The target was HxlR, a helix-turn-helix transcriptional activator from Eubacteriales; the sequence used may cover only one domain.

Target sequence: MNDERKDKSINTHLQYLLKVIGGKWKLPILCILTKKEVVRFNELKRELNGITNMSLSNCLQELEQYKIVKRIQYLEMPPRVEYSLTENSKKLIPSLKGLSDWAKEQIEIDDED

Starting nanobody (VHH) sequence: QVKLEESGGGSVQTGGSLRLTCAASGRTSSIVIMGWFRQAPGKEREFVSGITSSGSRTGYADSVKGRFTISRDNAKNTVDLQMNSLKPEDTAIYYCAALVLLYDEDDSGEEVYWGQGTQVTVSS

Co-folded model of the target and the binder:
């Protein structure tokens, strides 16, 4: 009875994961940030074909709220807002690469008859 | 859209003071940063001072620290630059700038708006 309550931890972790990085756009946003390190809103908008300004703004706001992405306001040179991964979220990079590699392989399999 | 109007420029002797005001109108709720830049004849436009819309952060170019003070009135959507201990090298056209984040699909998501500028001349 006092053995660890580990039997539901995977489902809890997956539900948290879906809450913070789930949906159509958040994983693509994170992938761009792993490659470019620092981006502006309009740069993300151009790379995310079909995303609306509202959807991108909501995604970035949520990612910032969960501390996955940081938002830095610069007052000079000229004034701008920049987005990047938090230091803790850089730990996601190997996992995102692994998922991308799997998806690339799976796409090739699906193209075969 | 955001429109910026500067006022308060003019001529003053070395050591004098001037107060610049920038009034923002239009979709002012989208403004996240306001600030001042200046351009002397034959030089590039340079940063002078800036303030976030919350007022929590201010910034100054090294050349004006201790002499200039930026402040914001959110109710009036104005930003003031109090310029004290003016020097001839402060002579320039001063431009107000506002960084806005717009979420209308007809606009870019991030844009900088500029005022027309106001002349500040400091004589010896």
């Amino acid at each position: 009875m006092n053995d660890e309550r580990k039997d539901k931890s995977i489902n809890t972790h997956l539900q948290y994961l879906l809450k913070v990085i789930g949906g159509k756009w958040k994983l693509p946003i994170l992938c761009i940030l792993t490659k470019k390190e620092v981006v502006r809103f309009n740069e993300l908008k151009r790379e995310l074909n079909g995303i609306t300004n509202m959807s991108l703004s909501n995604c970035l706001q949520e990612l910032e709220q969960y501390k996955i992405v940081k938002r830095i306001q610069y007052l000079e040179m000229p004034p701008r807002v920049e987005y990047s991964l938090t230091e803790n979220s850089k730990k996601l990079i190997p996992s995102l690469k692994g998922l991308s590699d799997w998806a690339k392989e799976q796409i090739e399999i699906d193209d075969e008859d | 859209q955001v429109k910026l109007e500067e006022s308060g420029g003019g001529s003053v002797q070395t050591g004098g003071s001037l107060r610049l005001t920038c009034a923002a109108s239009g979709r002012t709720s989208s403004i996240v940063i306001m600030g001042w830049f200046r351009q002397a004849p034959g030089k590039e436009r340079e940063f002078v001072s800036g303030i976030t819309s919350s007022g929590s952060r201010t910034g100054y170019a090294d050349s004006v620290k201790g002499r200039f003070t930026i402040s914001r009135d959110n109710a009036k959507n104005t930003v003031d630059l109090q310029m004290n201990s003016l020097k001839p090298e402060d002579t320039a056209i001063y431009y107000c700038a506002a960084l806005v984040l717009l979420y209308d699909e007809d606009d870019s998501g991030e844009e900088v708006y500029w005022g027309q500028g106001t002349q500040v001349t400091v004589s010896s």

The site on HxlR included a largely helical region, with R40, F41, N42, K45, I51 to M54 and S57, and a stretch of strand and loop between R71 and V81. Residues are numbered sequentially along each chain, without an antibody numbering scheme. All structures and effects on binding are a prediction model's presumably reasonable guesses, and none was measured. A script chose the mutations, making each mutant from the best design so far.

The first mutant was E105D+V112L, both in the binder's CDR3 loop. Neither old residue had contacts to assign, because the starting design could not be placed reliably on the target. The mutant scored above the start and was kept. D105 grazed target N53, and L112 rested on target P79. The longer leucine may have helped by reaching the nonpolar proline ring, though the two mutations were not separated.

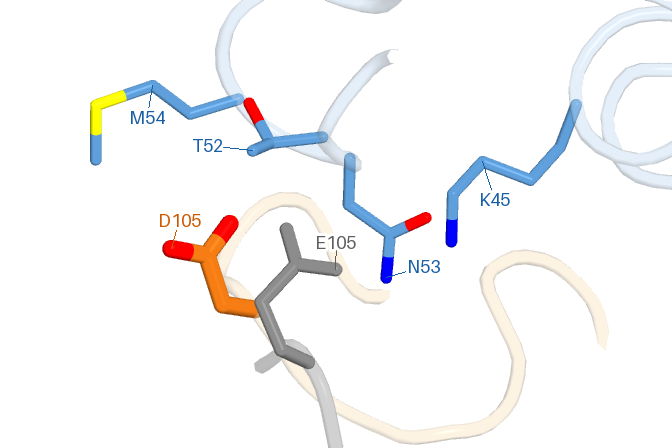
E105D beside target K45, T52, N53 and M54, with the old side chain gray, the new one orange and target residues blue. Here and below, any dashes link polar atoms that lie close in one sampled model; the text follows the consensus of the predictions, so the two can differ.

Y103L+D107L also altered CDR3. Y103 had lain against target S57 and shared a backbone-to-backbone hydrogen bond with target M54, while D107 had no consistent partner. The modelled interaction got stronger, and both mutations were carried forward. L103 packed against target M54, the backbone of L107 hydrogen-bonded to target N53, and binder T52 gained contact with target Q73. Pairing leucine with a nonpolar methionine plausibly supplied part of the gain.

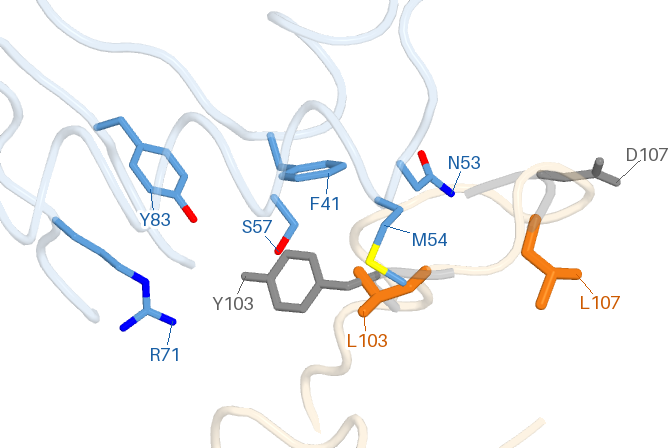
Y103L and D107L with target F41, N53, M54 and S57.

L103T+L112E put polar residues in place of the CDR3 leucines lying on target M54 and P79. This mutant underperformed in silico and was dropped. T103 only brushed target N53, M54 and S57, E112 hardly reached target P78 and P79, and binder E110 lost its hydrogen bond to the backbone of target V81. One or both positions probably needed a hydrophobic side chain.

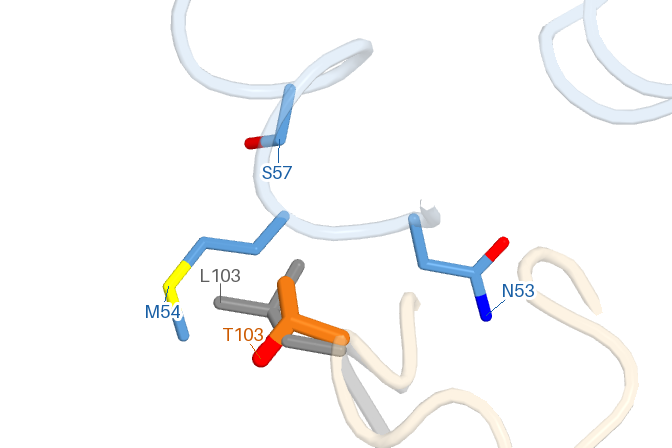
L103T near target N53, M54 and S57.

In G59D+L99F, the old CDR2 glycine had lightly touched target L75, and the CDR3 leucine had packed against target P79 and R80. The pair was predicted to bind worse and was not kept. D59 met target L75 but sat near the like charge of target E76. F99 extended its contacts to target V81, while binder E110 lost its bond to that residue's backbone and leaned on target N42. Charge repulsion or crowding by the ring could explain the decline.

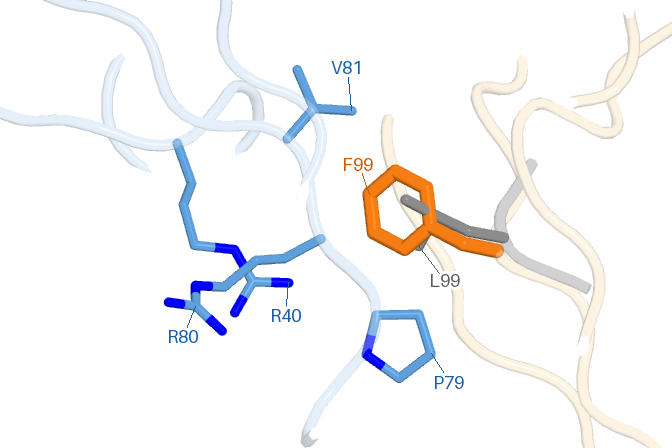
L99F among target R40, P79, R80 and V81.

L99F+D105Q combined the same change over target P79 and R80 with replacement of D105, which by now lay on target T52 and hydrogen-bonded to the backbone of target N53. It scored far below the best design so far. F99 again added target V81, but Q105 found no lasting contact. Binder L103 left target M54 and binder E110 lost its bond to target V81; new contacts from binder S108 to target N42, and from E110 to target R40 and N42, did not compensate. Removing the aspartate may have loosened the loop.

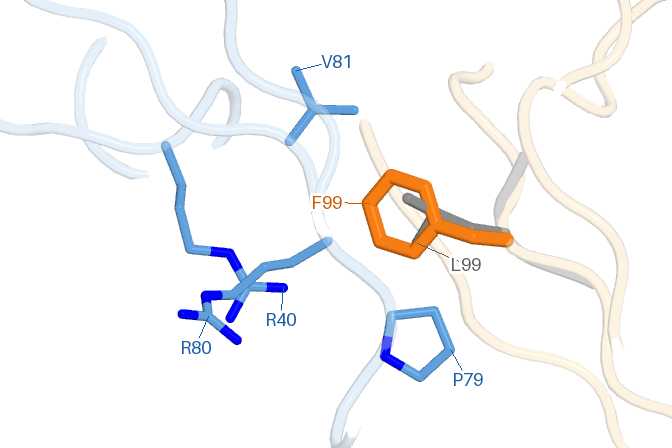
L99F, from L99F+D105Q, with target R40, P79, R80 and V81.

T52I+L102N changed a CDR2 threonine lying on target Q73 and a CDR3 leucine whose backbone bonded to target N53. It was superior by the score and became the best design so far. Both new residues kept the old contacts, while binder D105 gained a salt bridge to target K45 and packing against target N53. The benefit may thus have been indirect, through a better-seated CDR3.

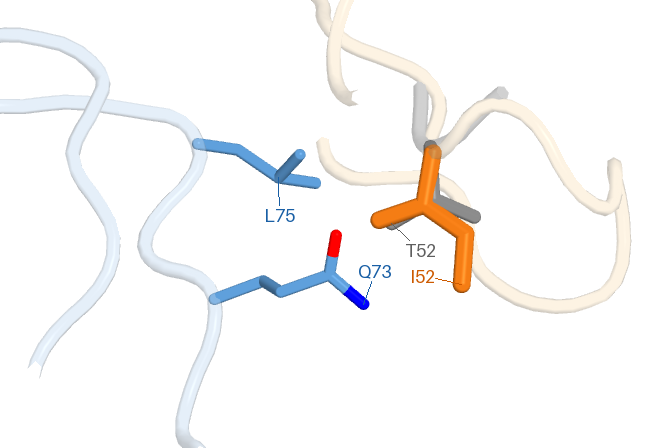
Binder T52I next to target Q73 and L75.

Next came V32Y+D104L. V32, in CDR1, had skimmed target R71, Q73 and V81, and the backbone of D104, in CDR3, had bonded to target N53. Predicted binding was essentially unchanged, and neither mutation was retained. Y32 settled on target V81 and L104 kept the backbone bond, but binder G109 lost its backbone bond to target N42. The gain and loss may have cancelled.

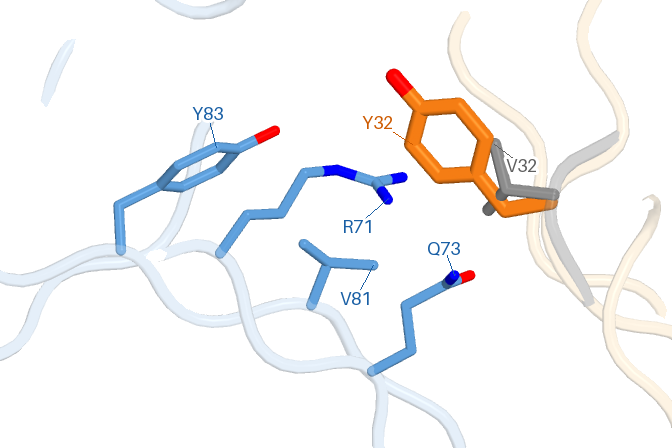
V32Y with target R71, Q73, V81 and Y83.

V32I+I33G+I52T+S108D spanned all three CDRs. V32 had been in light contact with target R71, Q73 and V81, and S108 with target N42 and N53; I33 had packed against target L75, and I52 against target Q73. The mutant outperformed its parent in silico, so all four were kept, returning binder position 52 to threonine. The I32 backbone now hydrogen-bonded to target Q73, and framework F37 met target E76. The other new residues touched the target only faintly: G33 at Q73, T52 at Q73 and L75, and D108 at N42 and N53. Removing bulk at position 33 perhaps let the target loop approach the framework, but no mutation could be credited individually.

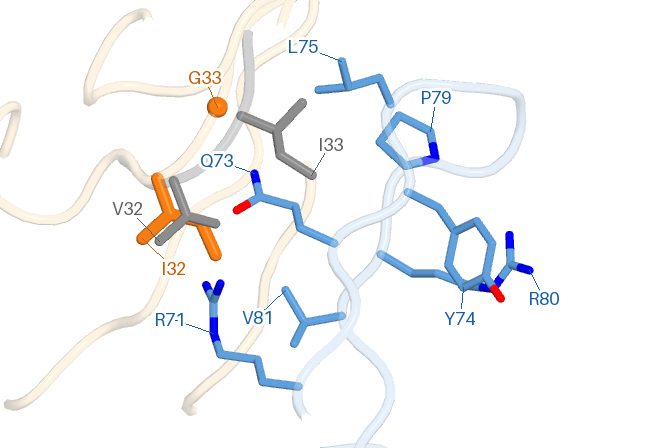
I33G and V32I facing target R71, Q73, L75, P79 and V81.

T52L+D105Y replaced the binder threonine that grazed target Q73 and L75, and the aspartate that engaged target K45, T52 and N53. The modelled interaction got much weaker. L52 and binder I32 both packed against target Q73, and L52 also against L75, but binder F37 came away from target E76. Y105 retained only target T52. A bulky neutral ring cannot replace a salt bridge, which likely contributed to the fall.

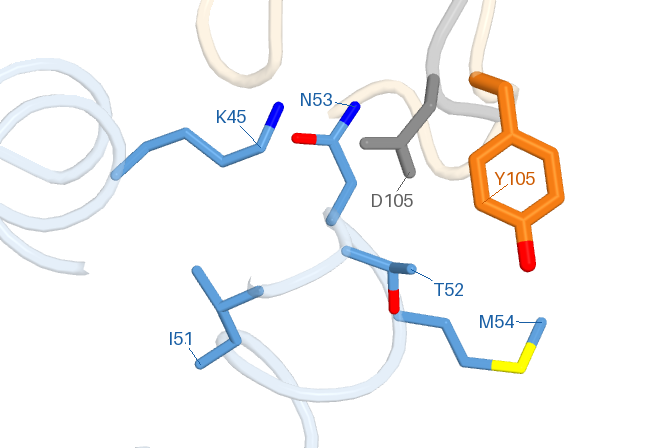
D105Y alongside target K45, T52 and N53.

R57M+E110Q neutralized two charges. R57, in CDR2, had bonded to the backbone of target Q73 and lain along target L75. E110, in CDR3, had formed a salt bridge with target R40 and hydrogen bonds to target N42 and the V81 backbone. The mutant was inferior by the score and was set aside. M57 packed against target Q73 and L75 without the hydrogen bond, and binder T52 also met Q73. Q110 kept both hydrogen bonds but lost the salt bridge, a plausible source of the cost.

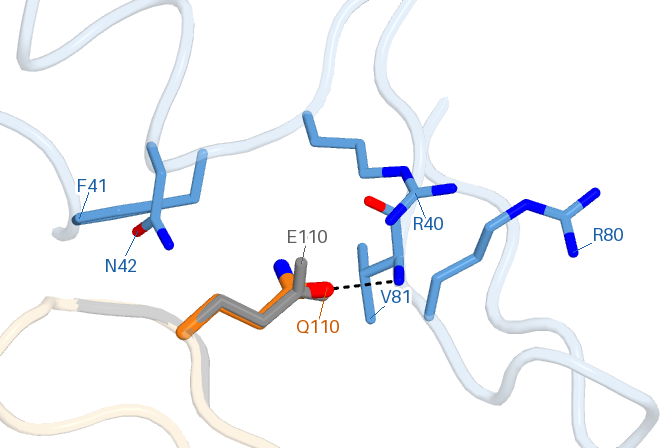
E110Q with target R40, N42 and V81.

L99M+D105S changed the leucine on target P79 and R80 and the aspartate paired with target K45. It scored below the best design so far. M99 preserved the leucine's contacts, whereas S105 made only a bond from its backbone to target N53. The missing salt bridge and packing at position 105 seemed the likelier cause.

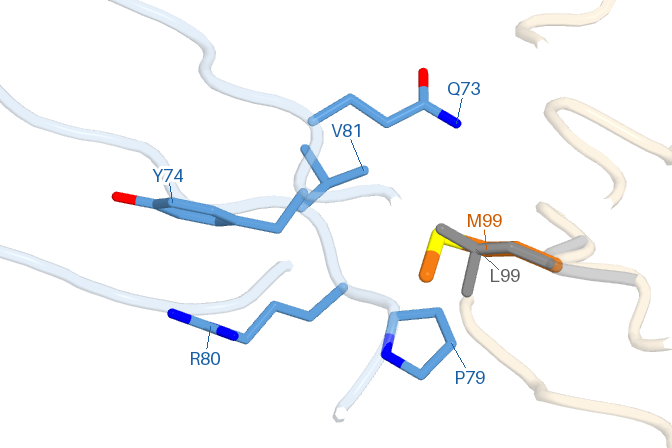
L99M beside target Q73, P79, R80 and V81.

R57T+G109I removed the arginine at target Q73 and L75 and added a side chain to a CDR3 glycine whose backbone bonded to target N42. This mutant was predicted to bind far worse. T57 scarcely reached target L75, though binder I32 gained packing against target Q73. I109 pressed against target F41, N42 and N53, but the backbone bond was gone. A branched residue may have distorted a loop shape that glycine allowed.

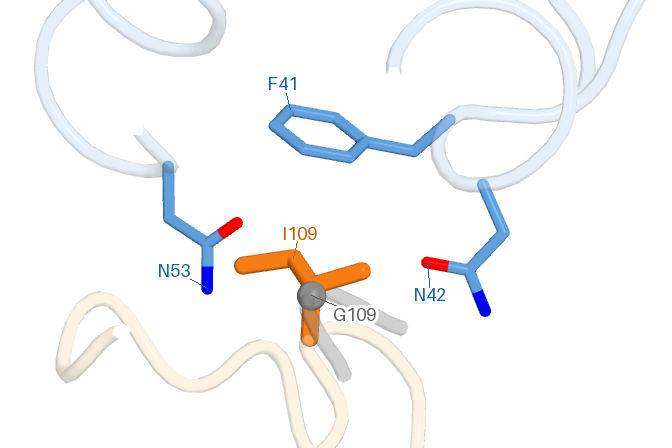
G109I with target F41, N42 and N53.

R57S+E110H again replaced the arginine at target Q73 and L75, together with the glutamate linking target R40, N42 and V81. It underperformed badly in silico. The binder no longer had a reliable placement, so no new contacts could be read. Histidine cannot supply a negative charge opposite target R40, which offered one possible explanation.

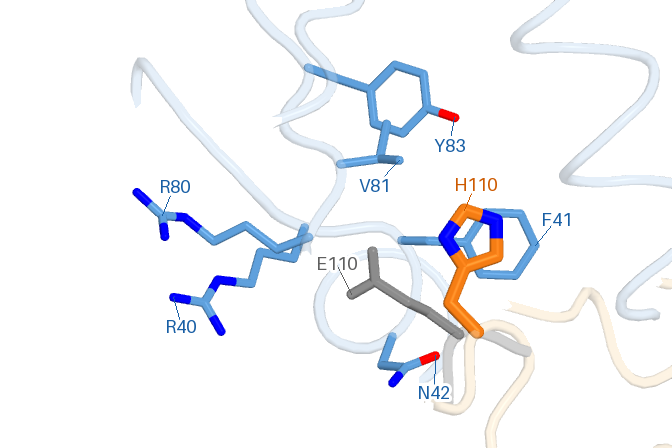
E110H near target R40, F41, N42 and V81.

L101M+E110L changed the CDR3 leucine resting on target F41 and the glutamate paired with target R40. By the score it was far inferior. The model again could not settle on a binding position, leaving no contacts to explain the result. Leucine at 110 would lack both the charge and the side-chain hydrogen bonding of glutamate, although L101M may also have mattered.

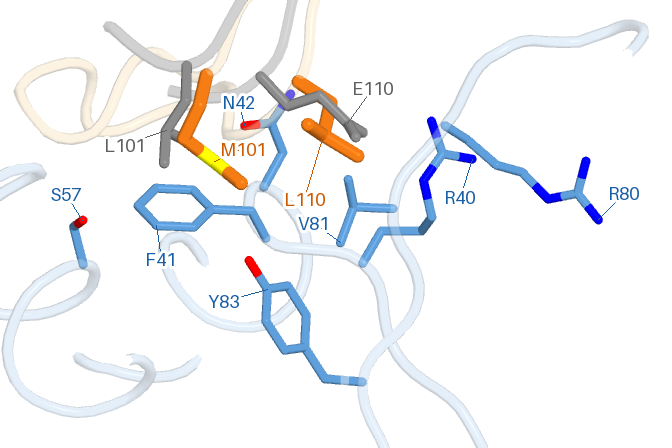
E110L and L101M overlaid on the earlier design's pose, with target R40, F41, N42 and V81.

In R57G+L107F, the arginine had contacted target Q73 and L75, and the leucine's backbone had bonded to target N53. The mutant scored about level with the best design so far, which stayed in place. G57 only skimmed target L75, and F107 kept the backbone bond. Unless F107 masked a loss, the arginine was dispensable, suggesting that the earlier R57 mutants had suffered mainly from their changes at 109 or 110.

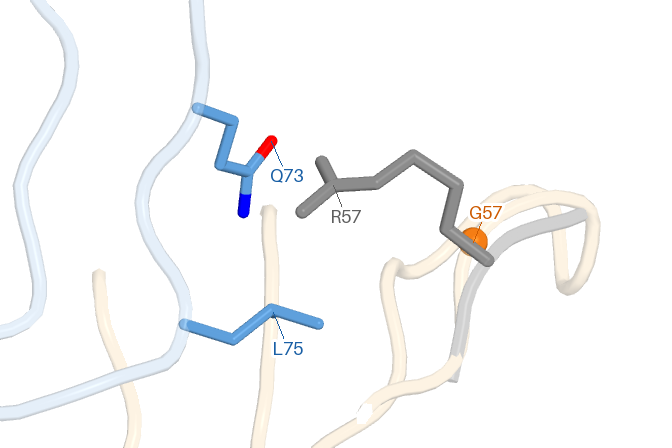
R57G beside target Q73 and L75.

L99V+D105A shortened the leucine over target P79 and R80 and the aspartate at target K45, T52 and N53. The modelled interaction became far weaker. V99 reached only target P79, and A105 had no persistent contact. This fitted the other replacements of D105, all in lower-scoring mutants, although reduced packing at 99 could have added to the loss.

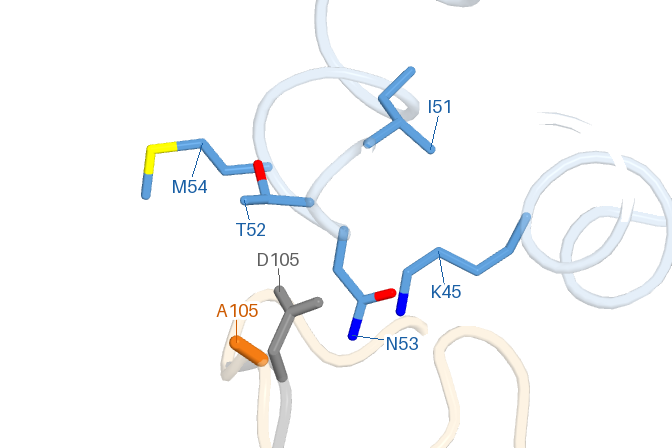
D105A with target K45, I51, T52 and N53.

G33K+L112F enlarged the CDR1 glycine that brushed target Q73 and the CDR3 leucine on target P79. It scored far below its parent and was discarded. No dependable complex emerged from which to read contacts. Either larger side chain might have crowded the target's strand-and-loop region.

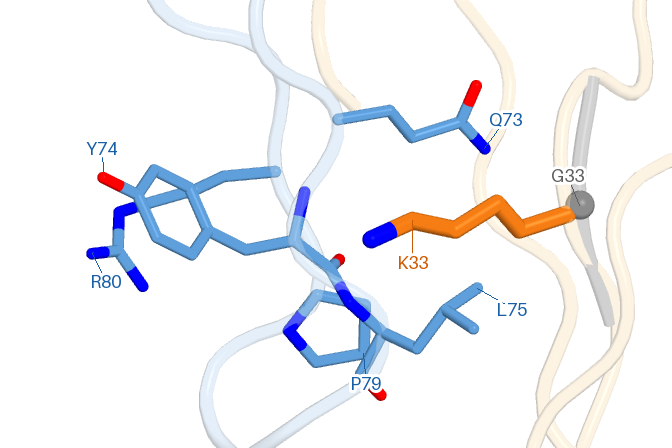
G33K overlaid on the earlier design's pose, with target Q73, Y74, L75, P79 and R80.

The best design overall was the one produced by V32I+I33G+I52T+S108D. Relative to the start it carried V32I+I33G+L102N+Y103L+E105D+D107L+S108D+V112L, and it was predicted to bind far better, with a confidently modelled interface.

Final sequence: QVKLEESGGGSVQTGGSLRLTCAASGRTSSIIGMGWFRQAPGKEREFVSGITSSGSRTGYADSVKGRFTISRDNAKNTVDLQMNSLKPEDTAIYYCAALVLNLDDDLDGEELYWGQGTQVTVSS

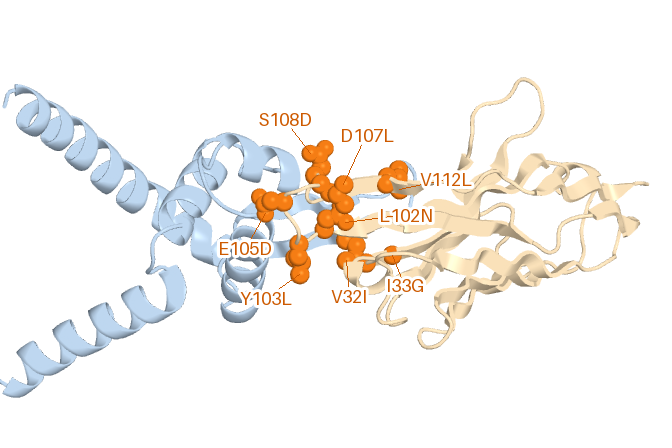
The whole final complex, with the target pale blue, the binder pale orange and side chains that differ from the start as orange spheres.

The predictions favored a binder whose CDR3 carried most of the interface, with two acidic anchors: a short aspartate at 105 for target K45 and a glutamate at 110 for target R40. Around them they favored medium-sized hydrophobic side chains, with binder L99 and L112 on target P79, L101 on target F41 and L103 on target M54. Loop shape also appeared important, since the backbones of binder residues 102, 104 and 107 bonded to target N53, and that of G109 to target N42. Positions 104 and 107 seemed tolerant of other side chains, as did 57 in CDR2.

Outside CDR3, the favored design bonded its I32 backbone to target Q73 and laid framework residues F37, R45, F47 and W114 against the target loop from L75 to P79. Because mutations always came in combination, lessons about single positions remain inferences. Within that limit, the predictions argued against removing either acidic anchor, adding bulk at glycines 33 and 109, replacing L99, making positions 103 and 112 polar, or placing a negative charge beside target E76.